Designing a minibinder against ribosomal protein L38e

The target was L38e, a protein of the archaeal 50S ribosomal subunit. Its binding site comprised β-strands rich in lysine and arginine, together with nearby loops and the N-terminus.

Target sequence: MPKEIKDVDRFVLLANSEAIEMRVKRVKDTVKLKLRTSKSLYTLKLDPESAEEIIKKIKCQVIEI

The starting design was a helical minibinder of 91 residues: SEEEKQELLRALVGFVRYLKRLVRNGLGMSRRDREDRAFTAVSTIMDILEGDDDYDPEIYEEIMRYGAAYAPEEDENITFDDVEEAINEDD

This is the structural model for those sequences.
């Protein structure tokens, strides 16, 4: 999968510096975080508990899908 | 399968080209609208490639239908980098 970021700290830093929005998709026992910047889409997949902690830290618009 | 992945990526590139033509021809689509629809299309195709079956079927059908006319040749190997280039190309 291109553009997957597995480093959670880097994902949060990218989200708060460059992101236009983050889309959240909940699939079974996994949460997909999809980060849109002006040029790229990045993804991070987490368990629900970890995802909730990350969502609290995100400053850009968050859209549940 | 690798064949299905290539079909989806070709259609996605074709769909981005289609959206650019809509903006260029003044058919009521802004550059912002084009970017939003391209992002949604990329997100949908990524979900399909990951085996997610709760994607929006209307979006999938739109991509495949309108992407076919502008899709790259079948003998090209398409990656997500090619999709990104298509999105970021000057109009």
């Amino acid at each position: 999968m291109p553009k997957e970021i597995k480093d959670v700290d880097r994902f949060v830093l990218l989200a708060n510096s460059e992101a236009i929005e983050m889309r959240v998709k909940r699939v079974k026992d996994t949460v997909k975080l999809k980060l849109r910047t002006s040029k790229s889409l990045y993804t991070l997949k987490l368990d629900p508990e970890s995802a909730e902690e990350i969502i609290k830290k995100i400053k850009c618009q968050v859209i549940e899908i | 399968s690798e064949e299905e992945k290539q079909e989806l990526l070709r259609a996605l590139v074709g769909f981005v080209r289609y959206l650019k033509r809509l903006v260029r021809n003044g058919l009521g689509m802004s550059r912002r609208d084009r970017e939003d629809r391209a992002f949604t299309a990329v997100s949908t195709i990524m979900d399909i490639l990951e085996g997610d079956d709760d994607y929006d079927p209307e979006i999938y059908e739109e991509i495949m239908r309108y992407g076919a006319a502008y899709a790259p040749e079948e003998d090209e190997n398409i990656t997500f980098d090619d999709v990104e280039e298509a999105i970021n190309e000057d109009d």

All structures and changes in binding came from computation, not experiment. Each variant was built from and compared with the best design so far, called the reference.

The first mutation, D36E, lengthened an aspartate in binder helix 2 that formed a salt bridge with target Arg36. Predicted affinity stayed about level, and the reference was unchanged. The glutamate only grazed target Arg23 and Arg36, suggesting that the original bridge contributed little.

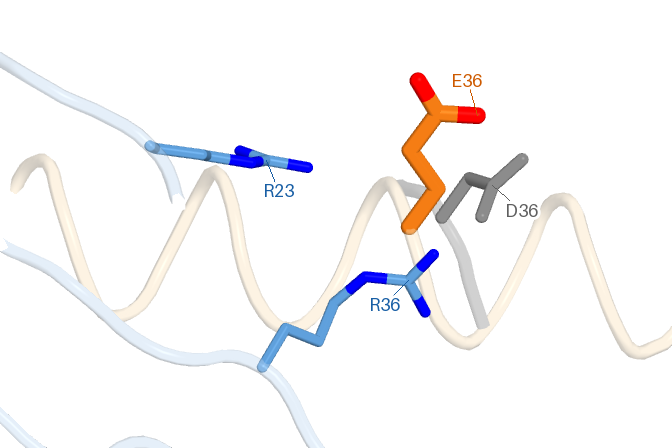
D36E is shown with the old side chain in gray, the new one in orange, and target Arg23 and Arg36 in blue. Dashes in these pictures mark polar contacts in a single prediction; the text follows the consensus of the predictions, so the two can differ.

The next variant combined M46E in helix 2 with F80E in helix 4. Met46 had rested against target Thr43, and Phe80 against target Pro2. The variant behaved as an improved binder in the predictions and became the reference. Glu46 packed against target Pro2 and Thr43, hydrogen-bonded to that threonine and formed a salt bridge with target Lys34. Glu80 lay against target Met1, their backbones hydrogen-bonded. Pairing an acid with the lysine plausibly helped, although this comparison could not separate the mutations.

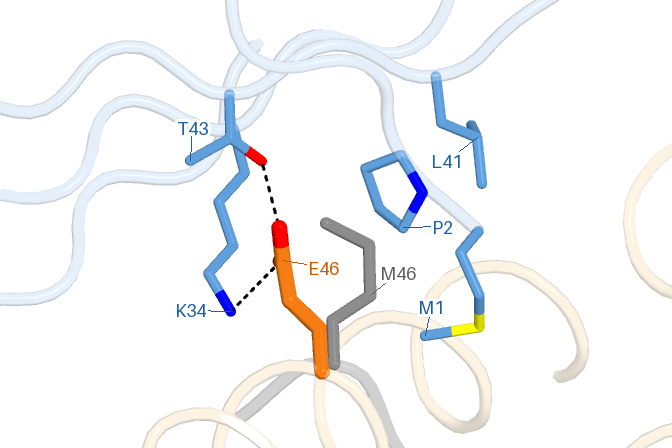
M46E is shown with target Met1, Pro2, Lys34, Leu41 and Thr43.

E50D shortened a helix 2 acid that bridged to target Lys32 and Lys45, while E84L replaced a helix 4 glutamate hydrogen-bonded to target Ser40. Scoring the pair suggested better predicted binding, and both were carried forward. Asp50 kept the salt bridges, and Leu84 settled against target Leu41. This nonpolar contact may have been worth more than the lost hydrogen bond, but neither mutation was tested alone.

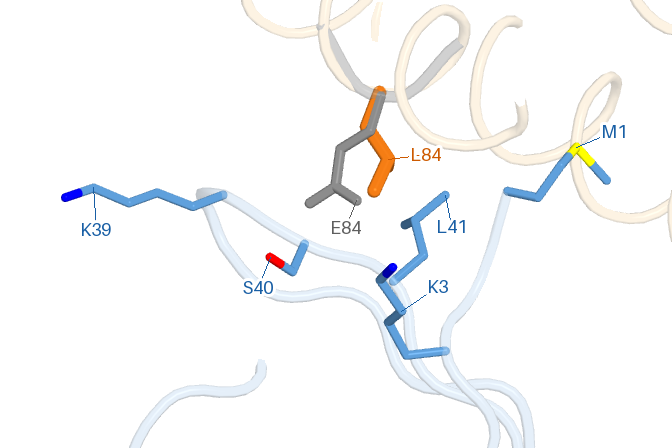
E84L is shown with target Met1, Lys3, Lys39, Ser40 and Leu41.

E46T and D47W changed adjacent acids in helix 2. Glu46 had engaged target Pro2, Lys34 and Thr43, and Asp47 had formed salt bridges with target Lys25, Lys32 and Lys34. The computed effect was strongly unfavorable, and the variant was set aside. It could not be placed reliably on the target, so its contacts were unknown. Loss of negative charge beside the clustered lysines was a plausible cause.

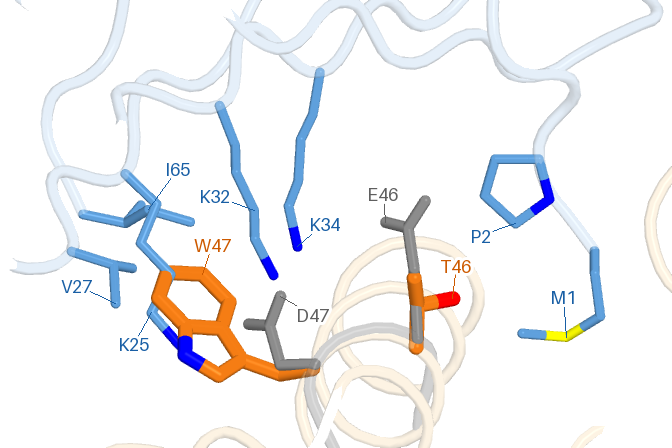
E46T and D47W are laid onto the reference pose, near target Met1, Pro2, Lys25, Lys32 and Lys34.

E46F exchanged only Glu46, the partner of target Lys34 and Thr43. With phenylalanine swapped in, the design ended up a much weaker predicted binder, and Glu46 stayed. The ring lay against target Met1 and Pro2 but could supply neither the salt bridge nor the hydrogen bond. Binder Phe39 and Ser43 also lost contacts with target Lys34. Nonpolar packing apparently could not replace this polar network.

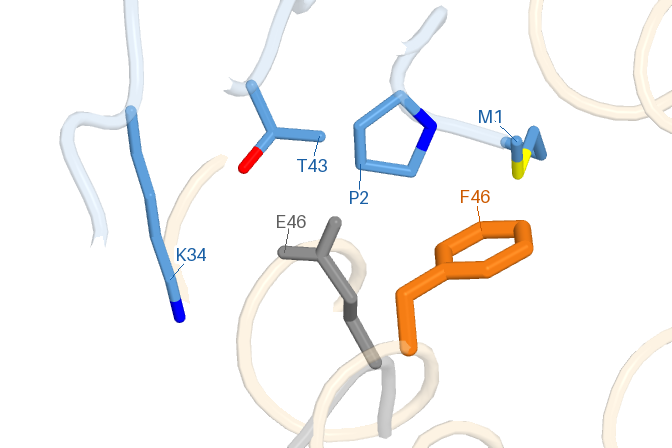
E46F is shown with target Met1, Pro2, Lys34 and Thr43.

E35S replaced a helix 2 glutamate that formed a salt bridge with target Arg36. The result was a loss of predicted affinity, and the reference stood. Serine scarcely reached the arginine, probably because it lacked both the length and the charge of glutamate.

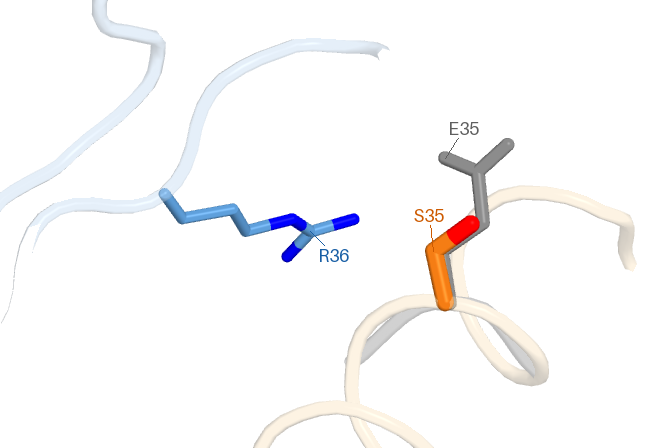
E35S is shown with target Arg36.

V42L in helix 2 was paired with I87K in helix 4. Val42 had nestled against target Met1, Pro2 and Leu41, whereas Ile87 only brushed that leucine. The variant behaved as a severely compromised binder in the model and was dropped. Leu42 retained only target Leu41, and Lys87 made marginal contact with target Ser38. Leucine may have fitted the valine's space poorly, or the added positive charge may have been unwelcome near a basic surface.

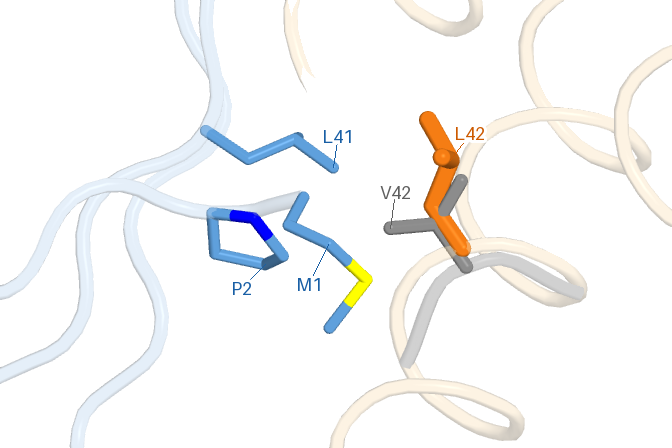
V42L is shown with target Met1, Pro2 and Leu41.

D47A removed the carboxylate facing target Lys25, Lys32 and Lys34, and the accompanying L84F enlarged the residue touching target Leu41. The calculations suggested far poorer binding, and neither mutation was kept. No dependable bound structure emerged. As in the earlier variant that replaced Asp47, lost charge pairing was a reasonable suspect, although the bulk of Phe84 could also have contributed.

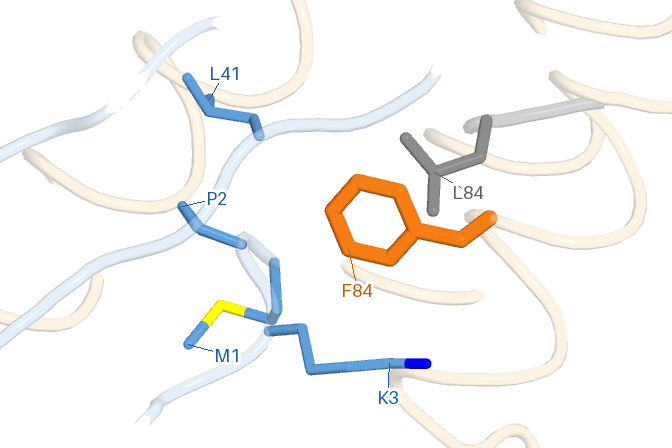
L84F is shown with target Met1, Pro2, Lys3 and Leu41.

E80F restored the starting residue where Glu80 had packed against target Met1 and shared a backbone hydrogen bond with it. The reversal was unfavorable for predicted binding, so Glu80 remained. Phe80 touched target Met1, Pro2 and Leu41, but the hydrogen bond disappeared, as did contacts of binder Leu9 and Phe39. This isolated a benefit of glutamate over phenylalanine. Since the bond involved backbone atoms, the side chain presumably acted indirectly, perhaps by leaving room for the target's N-terminus.

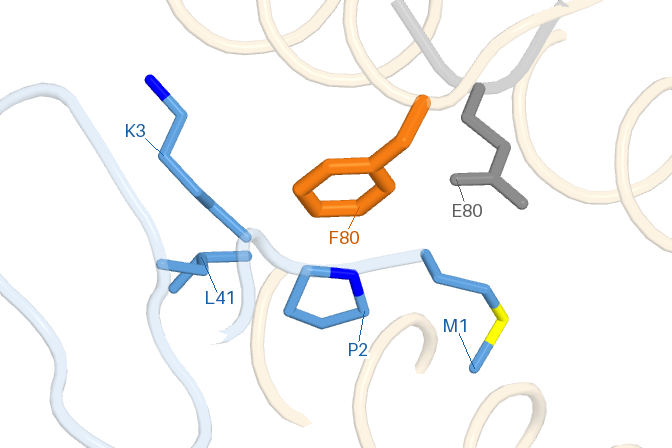
E80F is shown with target Met1, Pro2, Lys3 and Leu41.

D54Y altered a loop aspartate that bridged to target Lys25, and N88Q lengthened a helix 4 asparagine hydrogen-bonded to the backbone of target Lys39. With both swapped in, the binder came out weaker in the prediction, and the reference was retained. Tyr54 lay along target Lys25 and made a backbone hydrogen bond with it, while Gln88 preserved the asparagine's bond. The lost salt bridge offered the simplest explanation, though the mutations were not separated.

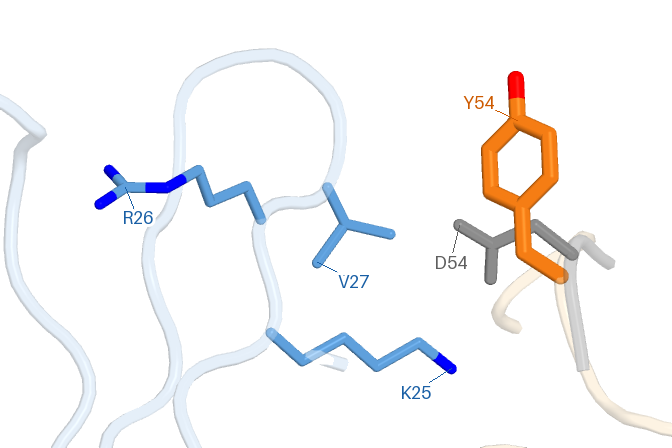
D54Y is shown with target Lys25, Arg26 and Val27.

E35R reversed the charge paired with target Arg36, while S43G removed a helix 2 side chain hydrogen-bonded to target Lys34. Together they gave a large loss of predicted affinity and were discarded. Arg35 bonded instead to the backbone of target Ser38, Gly43 hardly touched target Lys34, and binder Phe39 lost its packing against target Glu21 and Arg23. Either mutation could have been costly, and glycine also tends to destabilize helices.

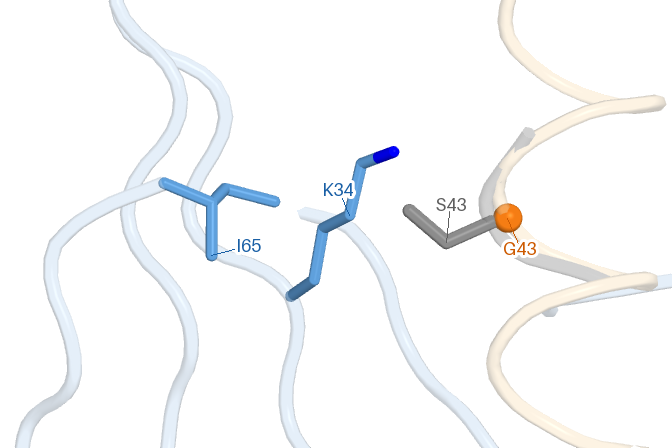
S43G is shown with target Lys34 and Ile65.

E46Y put tyrosine in place of the glutamate that bonded to target Lys34 and Thr43. This variant behaved as a much poorer binder in the calculations and was not retained. Tyr46 packed against target Met1 and Pro2 and hydrogen-bonded to the methionine's backbone. Like phenylalanine, it engaged the N-terminus without replacing the glutamate's bonds, supporting the inference that this position suited a carboxylate better than a ring.

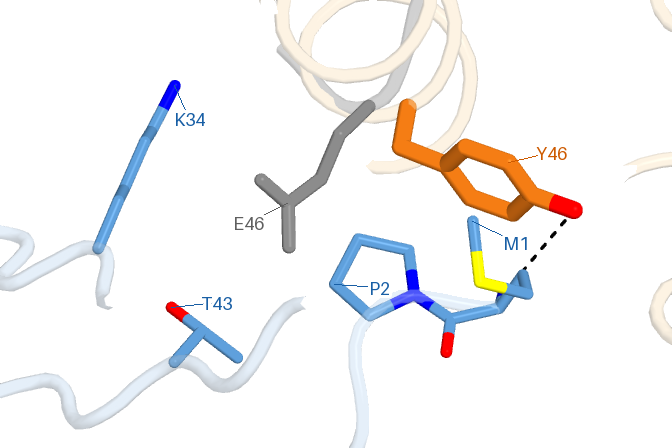
E46Y is shown with target Met1, Pro2, Lys34 and Thr43.

N88Y replaced the helix 4 asparagine that bonded to the backbone of target Lys39. Scoring it suggested far better predicted binding, and this variant became the reference. Tyr88 hydrogen-bonded to the backbones of target Thr37 and Ser40 and packed along target Ser38, Lys39, Ser40 and Leu41. Binder Leu12 and Leu84 also gained contacts at the target's N-terminus. The likely advantage was that tyrosine could cover the loop with a broad ring while still offering a polar group to its backbone.

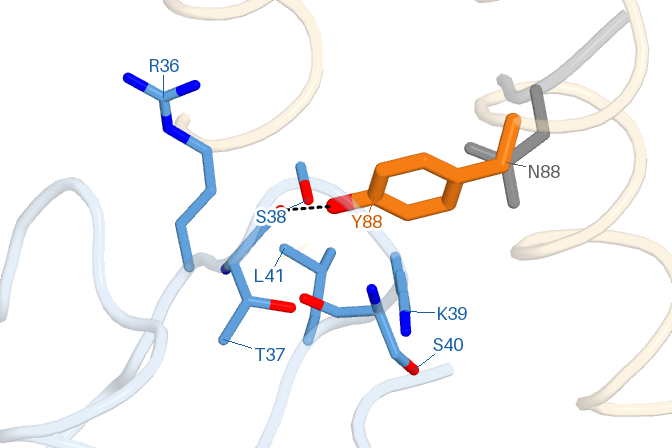
N88Y is shown with the target segment from Arg36 to Leu41.

L49F in helix 2 and I87F in helix 4 enlarged residues that only skimmed target Met1 and Leu41, respectively. The pair had essentially no effect on predicted binding and was not carried forward. Phe49 now packed against target Met1, and Phe87 against target Arg36 and Leu41. The contacts did not explain why this added packing brought no gain.

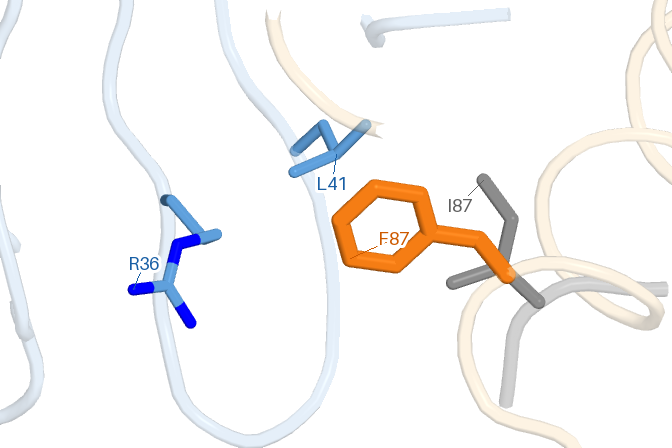
I87F is shown with target Arg36 and Leu41.

D47Y changed only the aspartate that paired with target Lys25, Lys32 and Lys34. Swapping in tyrosine left a far weaker predicted binder, so Asp47 stayed. The model offered no trustworthy arrangement of the complex. Here the loss could be assigned to position 47 alone. Missing charge was an explanation that also fitted the alanine and tryptophan variants, although each carried another mutation.

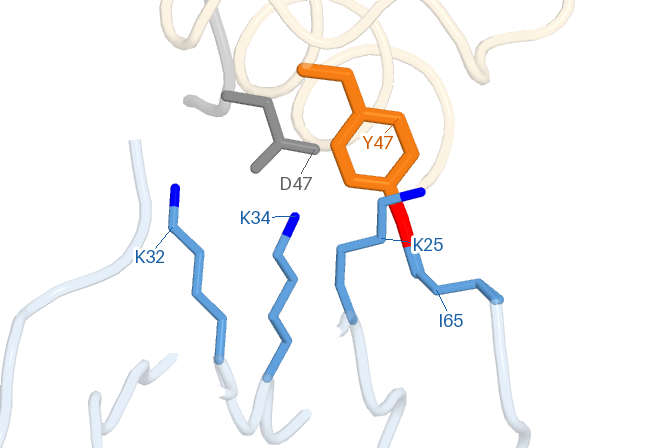
D47Y is shown with target Lys25, Lys32, Lys34 and Ile65.

T40D replaced a helix 2 threonine hydrogen-bonded to target Arg23, and Y88N returned the tyrosine lying along target Thr37 to Leu41 to asparagine. Predicted affinity fell sharply, and the reference held. Asp40 formed a salt bridge with target Arg23, while Asn88 made only its former bond to the backbone of target Lys39. Given the earlier effect of N88Y alone, losing the tyrosine probably accounted for much of the fall, leaving the effect of T40D unresolved.

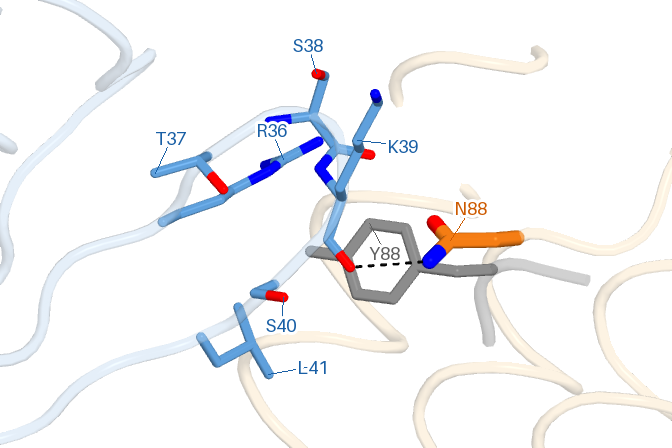
Y88N is shown with the target segment from Arg36 to Leu41.

The best design carried M46E, E50D, F80E, E84L and N88Y. It was predicted to bind far better than the starting design, and its interface was modelled with confidence.

Final sequence: SEEEKQELLRALVGFVRYLKRLVRNGLGMSRRDREDRAFTAVSTIEDILDGDDDYDPEIYEEIMRYGAAYAPEEDENITEDDVLEAIYEDD

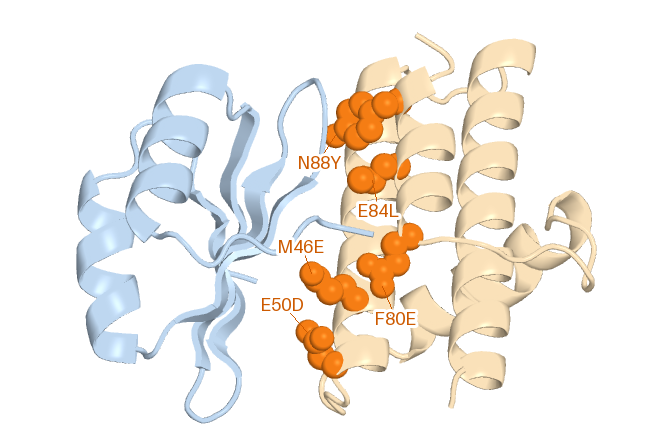
The final complex is shown with the target in pale blue, the binder in pale orange, and the side chains that differ from the start as orange spheres.

Overall, the predictions favored a binder that laid an acidic helix 2 across the target's basic strands. The clearest preferences were for Asp47, facing target Lys25, Lys32 and Lys34, and Glu46, joining target Lys34 and Thr43, followed by Glu35 opposite target Arg36. Binder Asp50, Asp52 and Asp54 extended the charge pairing, while Phe39 and Val42 supplied packing and Ser43 bonded to target Lys34, although their separate contributions were not isolated. On helix 4, the predictions strongly favored tyrosine at position 88 against the target loop and preferred glutamate to phenylalanine at position 80, with Leu84 providing a nonpolar contact nearby.

The predictions argued against aromatic rings at binder positions 46 and 47, removing the acid at 35, and giving up Tyr88. Paired mutations also cast doubt on leucine at 42, glycine at 43, tyrosine at 54 and lysine at 87. Extra bulk at 49 and 87 brought no predicted gain, and the aromatic mutation that did help combined packing with hydrogen bonds to the target backbone while sacrificing no salt bridge.